# Side-chain changes in a minibinder against a RhuM family protein

The target is a RhuM family protein from Alphaproteobacteria, possibly a single domain of it, and the binder is a helical protein of 79 residues.

Target: PTAENSNQKWSSFQVAEHKTPAEVIHGRADVSTDNMGLRTWPNENIRKTDVTTSKNYLGEAEIRELNRLTTILLDIFEDQLDLGRLTLMSQAESLLDQQLRSLGRVVLSHGGKISMDDAKRRAESAFEQFKAKQKAIRKAEADKGIAEIKEAQKKLPKEKRNK

Starting design: MSPEVREQYRRAARIIRHYQPEYLEDLEEAYEGAASGRLSDFDATLAFVRLLMLAVFAKEDPALAEREKEKFLRAWRGR

Predicted starting complex, target first:
Amino acid sequence: PTAENSNQKWSSFQVAEHKTPAEVIHGRADVSTDNMGLRTWPNENIRKTDVTTSKNYLGEAEIRELNRLTTILLDIFEDQLDLGRLTLMSQAESLLDQQLRSLGRVVLSHGGKISMDDAKRRAESAFEQFKAKQKAIRKAEADKGIAEIKEAQKKLPKEKRNK
Amino acid sequence: MSPEVREQYRRAARIIRHYQPEYLEDLEEAYEGAASGRLSDFDATLAFVRLLMLAVFAKEDPALAEREKEKFLRAWRGR
């Protein structure tokens, strides 16, 4: 058992690791998607701070996956402690195998070299383009609403419009 | 902070105490961050899971577990 052998064991146990916050922001902030790729935000309109907060890009399924993994690990190791055992991670692998294979895997092999500053700058630049796009959409919707009001006014009978 | 995150902390602390009690300080930092509103519930749960796995793995290779813990905490704190 060398340090290299231990590295291989640890690497095999990282199958359920999630992406870093910077990787989530960098990979999902997208001017071409509805709402910049965000899944949640606290106010009616998306703000610059919302697009630089990684959790706002996570879907319900991804949050459930983390919570499921957490519960599985807690259940397994608590049960082993209750039985008077200090079960090793290598011994727990067979207990986890089916559950971990079903969760999907997040690979961080690119080194996770996306800095938070770079991710934020990219998301903020995309957000500026998104704001311009949303302004154009709101203008088009307002213009359509005005046209609809004009059409409704043409359909009103004179006698009903006069008191 | 949700009641679920509070319970995750208690359960994780119990396990970590038996496997690698030195990691309890880092676990408490994550819990206090969520309790104070500095961290989201998601960020706290991520730290709980990672520290739990590292503490369990520390029984197999404590030096590697420590290096991996420092790498994780650097990225997790320094965002």
């Amino acid at each position: 058992p060398t340090a290299e052998n231990s590295n291989q064991k640890w690497s095999s146990f990282q199958v359920a690791e999630h992406k870093t916050p910077a990787e989530v922001i960098h990979g999902r902030a997208d001017v071409s998607t509805d709402n910049m790729g965000l899944r949640t935000w606290p106010n009616e309109n998306i703000r610059k701070t919302d697009v630089t907060t990684s959790k706002n890009y996570l879907g319900e399924a991804e949050i459930r996956e983390l919570n499921r993994l957490t519960t599985i690990l807690l259940d397994i190791f608590e049960d082993q402690l209750d039985l008077g055992r200090l079960t090793l991670m290598s011994q727990a692998e067979s207990l986890l195998d089916q559950q971990l294979r079903s969760l999907g895997r997040v690979v961080l092999s690119h080194g996770g070299k996306i800095s938070m500053d770079d991710a934020k700058r990219r998301a903020e630049s995309a957000f500026e383009q998104f704001k311009a796009k949303q302004k154009a959409i709101r203008k088009a919707e307002a213009d359509k609403g005005i046209a609809e009001i004009k059409e409704a006014q043409k359909k009103l009978p004179k006698e009903k419009r006069n008191k | 902070m949700s009641p679920e995150v509070r319970e995750q902390y208690r359960r994780a602390a119990r396990i970590i105490r038996h496997y690698q009690p030195e990691y309890l300080e880092d676990l408490e930092e994550a819990y206090e961050g969520a309790a104070s509103g500095r961290l989201s519930d998601f960020d706290a749960t991520l730290a709980f899971v990672r520290l739990l796995m590292l503490a369990v793995f520390a029984k197999e290779d404590p030096a590697l577990a420590e290096r991996e813990k420092e790498k994780f905490l650097r990225a997790w704190r320094g965002r």

The binder rests mainly on its first and third helices. In helix 1, I15 packs against the target's L74, F77, E78 and L81, while R11 and R14 pair with acidic residues nearby. Helix 3 runs from F42, against the target's L58, I63 and L66, to E60, beside its M89 and S90. All structures and effects on binding described here are computed, not measured. Each variant is compared with the working design, the best one so far.

1. R14L+T45I+V56Q+F57K alters a salt bridge to the target's D82 and side chains packed on its L66, T70, F77, M89, W10 and F13. The set is predicted to be very harmful to binding. No reliable pose emerges, perhaps because polar groups replace nonpolar ones facing aromatic target residues.

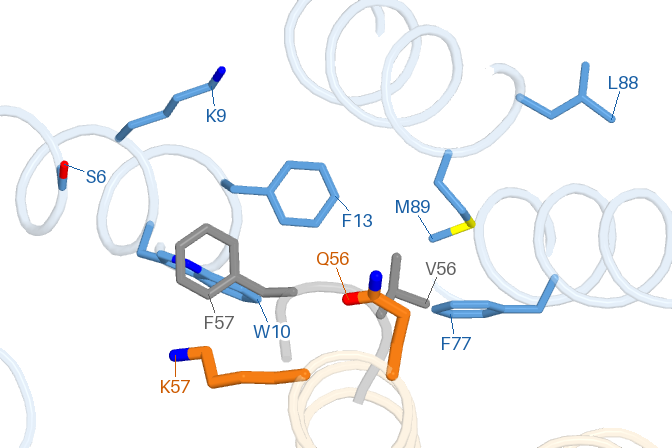
V56Q and F57K near target W10, F13, F77 and M89, with old side chains gray, new ones orange and target residues blue. Only one of the repeated predictions is pictured each time, with dashes for its possible hydrogen bonds; the discussion ignores those that don't recur across predictions.

2. R50N+E60K+D61M+E68K replaces charged residues touching the target's E17, L88–S90, S6 and W10. It yields a binder expected to grip less firmly. The pose shifts, and the lost salt bridge of R50 and hydrogen bonds of E60 and D61 may explain the decline.

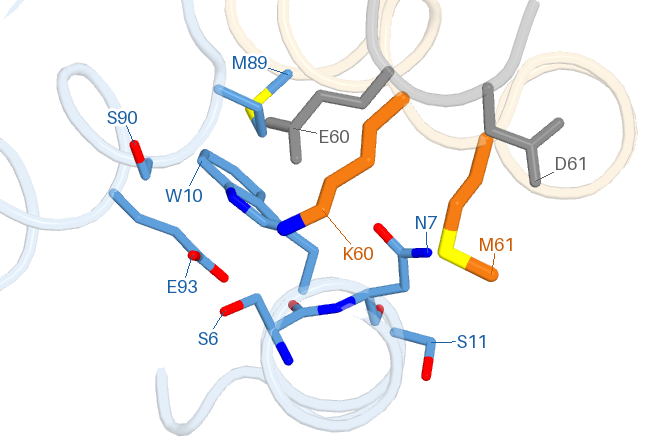
E60K and D61M near target S6, N7, M89 and S90.

3. R11Y+A12K+E60M+E68A changes the partner of the target's D75 and E78, along with residues at its L74, L88–S90 and W10. Were the binder to take these on, the predicted result would be a large loss of binding. No dependable pose is found. Tyrosine cannot form salt bridges, and methionine is a poor substitute for a carboxylate accepting hydrogen bonds.

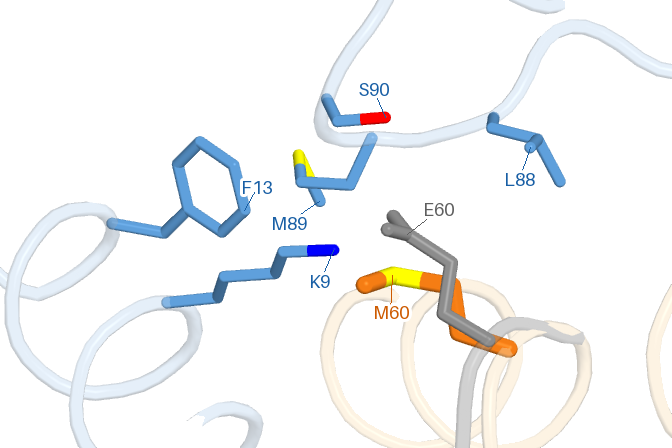
E60M, laid onto the earlier pose, near target L88, M89 and S90.

4. R14K+I15K+M53R alters the bridge to the target's D82 and packing on its L74–L81 stretch, W10, L73 and M89. Given these changes, the binder is predicted to bind far worse. It adopts a different pose, with R53 pairing with the target's E93, which suggests that the original nonpolar surface accommodates charge poorly.

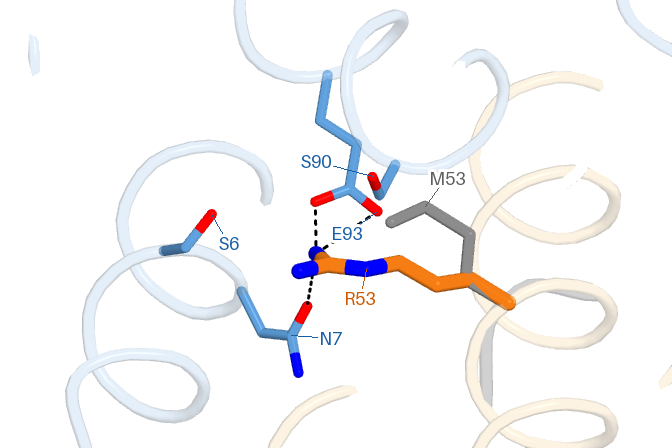
M53R near target S90 and E93, with the old binder laid onto the new pose.

5. L52Y+D61A+L64S+R79E changes residues on the target's L73, S6 and N7, and one grazing its M116. The modelled effect is strongly detrimental. Y52 reaches the target's T70, L74 and F77, but the pose shifts and binder Q8 and I15 lose contacts, possibly because the larger ring displaces helix 1.

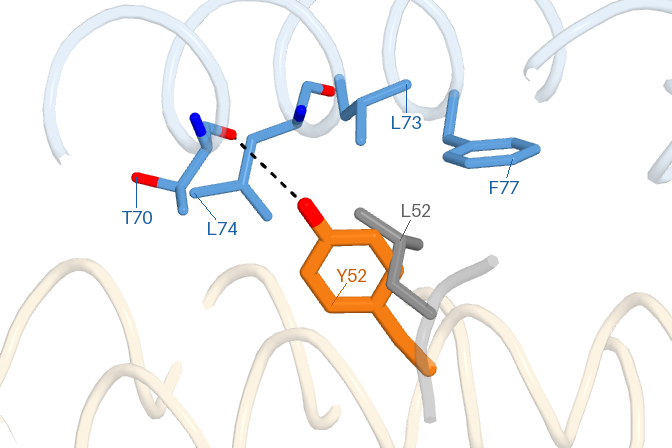
L52Y among target T70, L73, L74 and F77.

6. F42Y+L46Y+W76F involves a ring packed on the target's L58, I63 and L66, a leucine grazing L66, and a tryptophan without steady contact. The resulting binder is predicted to hold the target more firmly and becomes the working design. Y42 keeps its packing and hydrogen-bonds to the target's H18. Y46 spreads over the target's K19–P21, L66 and L108 and bonds to its S109 backbone. Tyrosine plausibly suits this mixed surface by offering both a ring and a hydroxyl, though no change is tested alone.

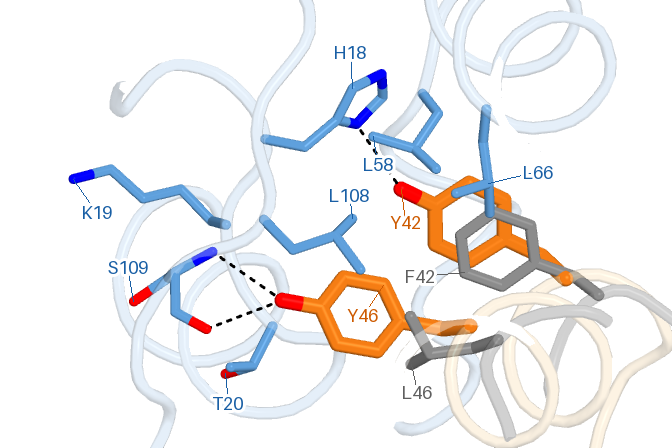
F42Y and L46Y near target H18, K19, T20, L66 and S109.

7. R50K+L54M+K71Q changes residues now at the target's L108 and S109, W10, and, faintly, G111. Adopting it would leave predicted binding about the same, so it is not kept. K50 and M54 retain their predecessors' contacts, as conservative changes often do, and new hydrogen bonds to the target's H110 bring no evident gain.

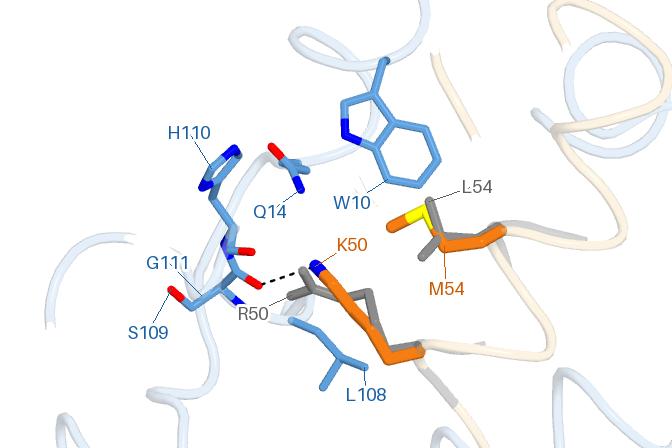
R50K and L54M near target W10, L108, S109 and H110.

8. Y19R+Y42F+R50E+L54M alters contacts with the target's L86 and T87, H18, L108 and S109, and W10. With these changes, the binder is expected to bind worse. F42 lacks the hydrogen bond, E50 and M54 have no steady partner, and Y46 loses some packing. Weaker anchoring of helix 3 is a possible cause.

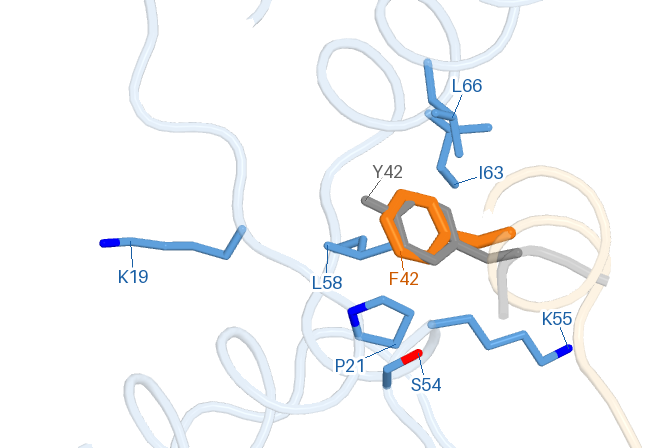
Y42F near target P21, L58, I63 and L66.

9. R11K+E60D+E68I changes residues bound to the target's D75 and E78, K9 and L88–S90, and W10. For binding, this is computed to be very damaging. No credible pose results although positions 11 and 60 keep their charges, so reach and geometry may matter too.

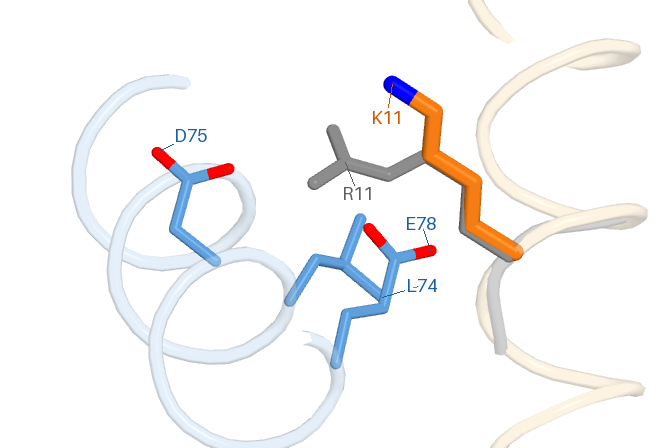
R11K, laid onto the earlier pose, beside target L74, D75 and E78.

10. H18F+E32R+Y46E+R50K changes a binder histidine on the target's L81, a glutamate without steady contact, and residues at the target's K19–P21, L66, L108 and S109. It yields a weaker predicted grip. The pose shifts and E46 only brushes the target's Q14. Loss of the ring at 46 is a plausible cause, especially as K50 is tolerated in variant 7.

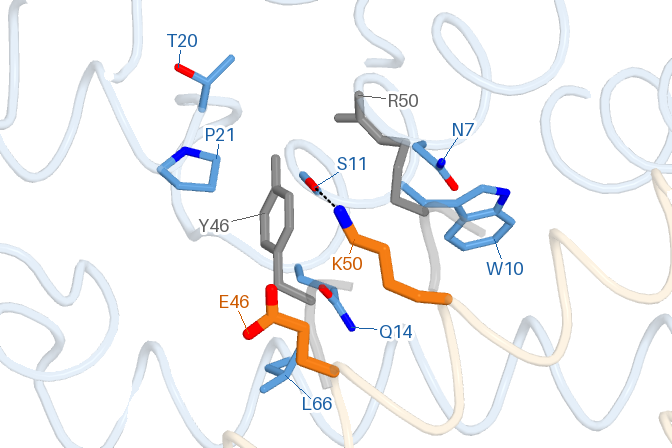
Y46E and R50K near target S11, Q14, T20 and P21.

11. Y19I+Y42M+M53V+R79Y replaces residues on the target's L86 and T87, H18 and L58, and L73 and M89, plus one skimming D117. The expected result is a large drop in binding. I19 and M42 lose the tyrosines' hydrogen bonds, and V53 no longer reaches the target's L73 or M89, suggesting that nonpolar character alone is insufficient.

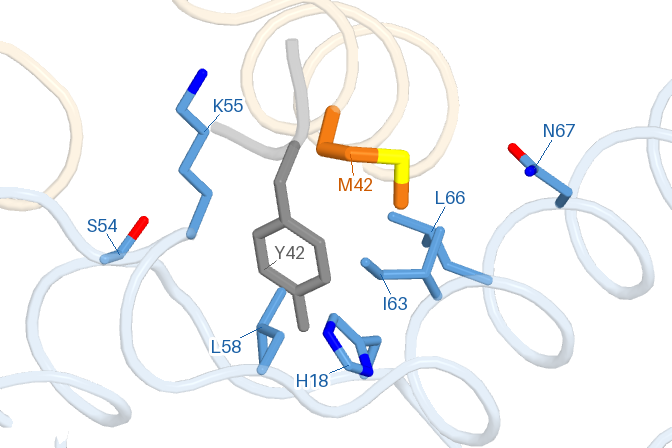
Y42M near target H18, L58, I63 and L66.

12. V5I+Y46L+L64Y+F76W changes a valine lacking steady contact, the tyrosine over the target's K19–P21, a leucine on its S6 and N7, and a ring grazing its P21 and M116. The binder is then predicted to bind less well. L46 touches only the target's L66. Since Y42 remains, the result hints that position 46 or 76 contributes to the gain in variant 6.

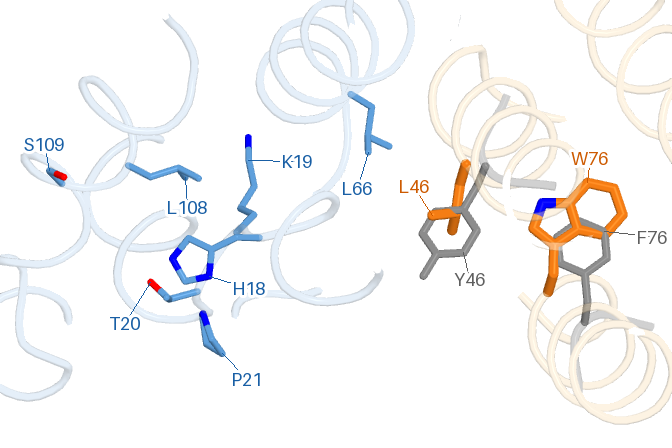
Y46L and F76W near target K19, T20, P21 and L66.

13. E4Q+L54M+K71Q+A75R alters a glutamate without a steady partner, residues at the target's W10 and G111, and an alanine whose backbone bonds to its M116. The set is predicted to be highly beneficial and becomes the working design. R75 keeps that bond, packs on the target's I114 and S115 and hydrogen-bonds to its G112 backbone, while M54 moves onto its V107. Arginine's length and hydrogen-bond donors may suit this loop. L54M and K71Q bring no gain in variant 7, which points toward R75 without isolating it.

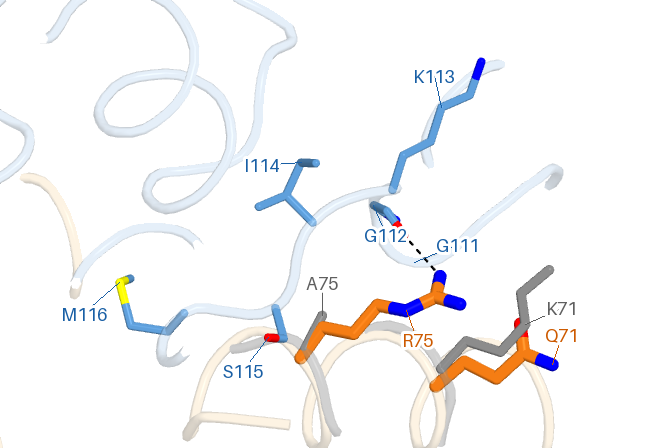
A75R and K71Q along target G111–M116.

14. F57L+E60R+R75A changes residues on the target's L108, L88–S90 and G112–S115. It gives a binder modelled to grip less tightly. A75 retains only its backbone bond, and R60 gives up the hydrogen bonds of E60 to rest on the target's E93. Either loss could contribute.

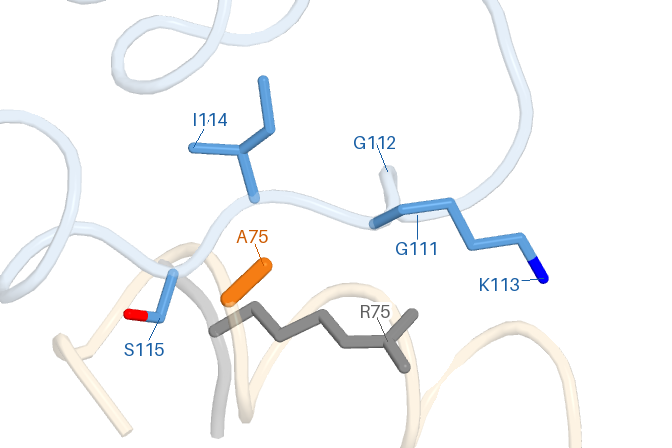
R75A beside target G112, I114 and S115.

15. R14L+Y19L+M54L+V56Y alters contacts with the target's D82, L86 and T87, V107, and F77 and M89. Taking it on would bring a steep predicted loss of binding. Y56 packs widely, reaching the target's F13, A92, E93 and L96, but this apparently cannot offset losing the D82 salt bridge and the T87 hydrogen bond.

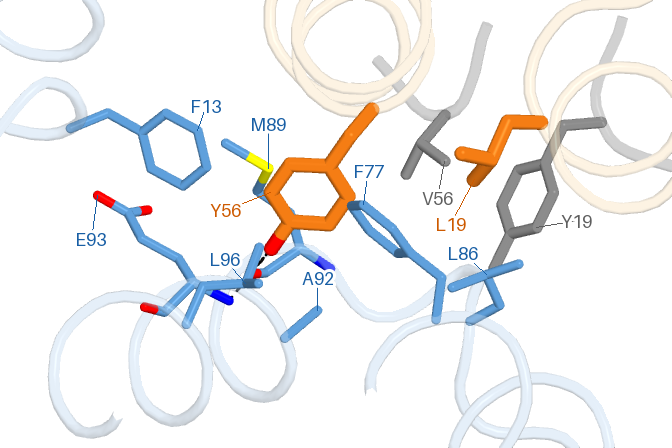
V56Y and Y19L near target F13, F77, L86, M89 and L96.

16. Y19I+Y46S+E68A+R75E replaces residues at the target's L86 and T87, H18–P21 and G112–M116, and one brushing V107–G111. If given this set, the binder is expected to bind much worse. The pose shifts, S46 bonds to the target's Q14, and E75 has no steady contact, consistent with several anchors being released together.

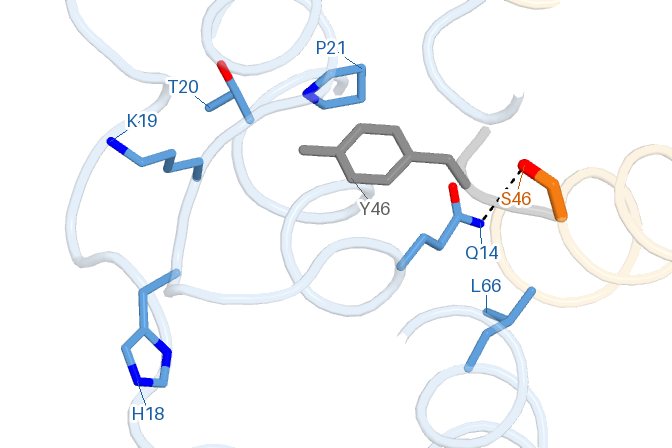
Y46S near target Q14 and H18–P21.

17. R11H+H18R+V49Y+R75S changes residues on the target's D75 and E78, L81, T70 and G112–M116. The predicted effect is severely harmful. As with the other replacements of R11, no trustworthy pose forms. Histidine is shorter and mostly neutral, though the bulk of Y49 could also be responsible.

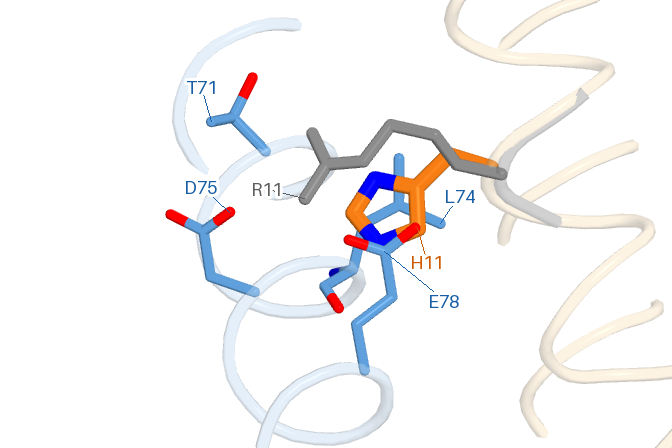
R11H, laid onto the earlier pose, beside target L74, D75 and E78.

18. R14I+S40T+Y42F+D43N alters the bridge to the target's D82 and contacts with its K55, L58, I63, L66, P21 and S54. The expected grip is far weaker. With no reliable pose, contacts cannot explain the result, although every variant replacing R14 fares very poorly in the predictions.

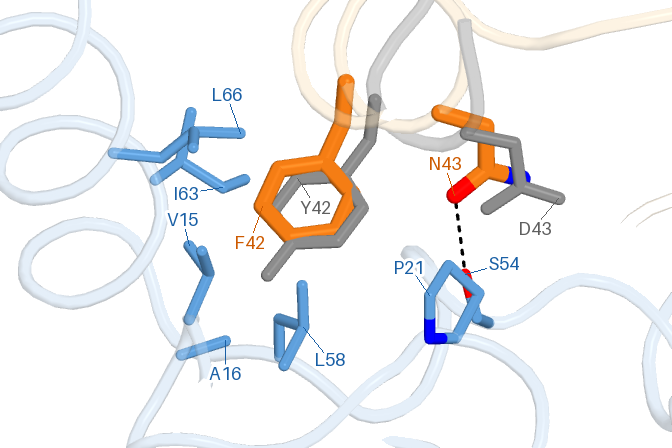
Y42F and D43N near target P21, S54, L58 and I63.

The best design overall is variant 13, which carries E4Q+F42Y+L46Y+L54M+K71Q+A75R+W76F relative to the start and is predicted to bind far better, with a confidently modelled interface.

Final design: MSPQVREQYRRAARIIRHYQPEYLEDLEEAYEGAASGRLSDYDATYAFVRLLMMAVFAKEDPALAEREKEQFLRRFRGR

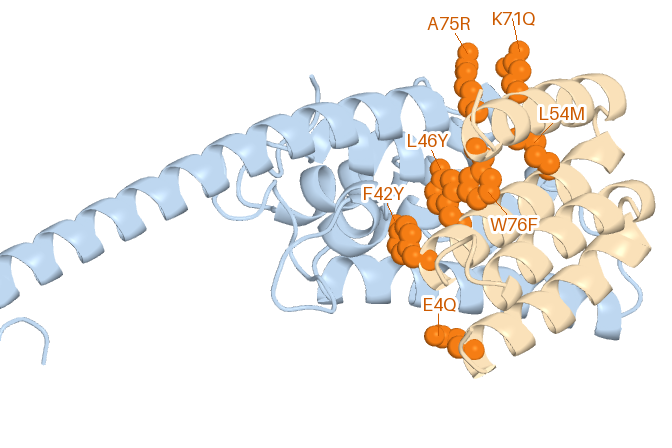
The final complex, with the target pale blue, the binder pale orange and side chains that differ from the start as orange spheres.

Because changes always come in groups, the preferences of single positions are inferences. The predictions favor a nonpolar center, with binder I15, V49, L52, M53 and V56 covering the target's T70, L73, L74, F77, L81 and M89. Around it, they favor arginines at binder positions 11 and 14 for the target's D75, E78 and D82, tyrosine at 19 for its L86 and T87, and glutamate at 60 for its M89 and S90. The computed gains accompany tyrosines at 42 and 46, against the target's L58, I63, L66 and H18–P21, and arginine at 75, along its G112–M116 stretch. The predictions disfavor charge in the nonpolar center, bulky rings at 49, 52 or 56, and shortening or reversing the charge of the polar anchors, even when new contacts appear elsewhere.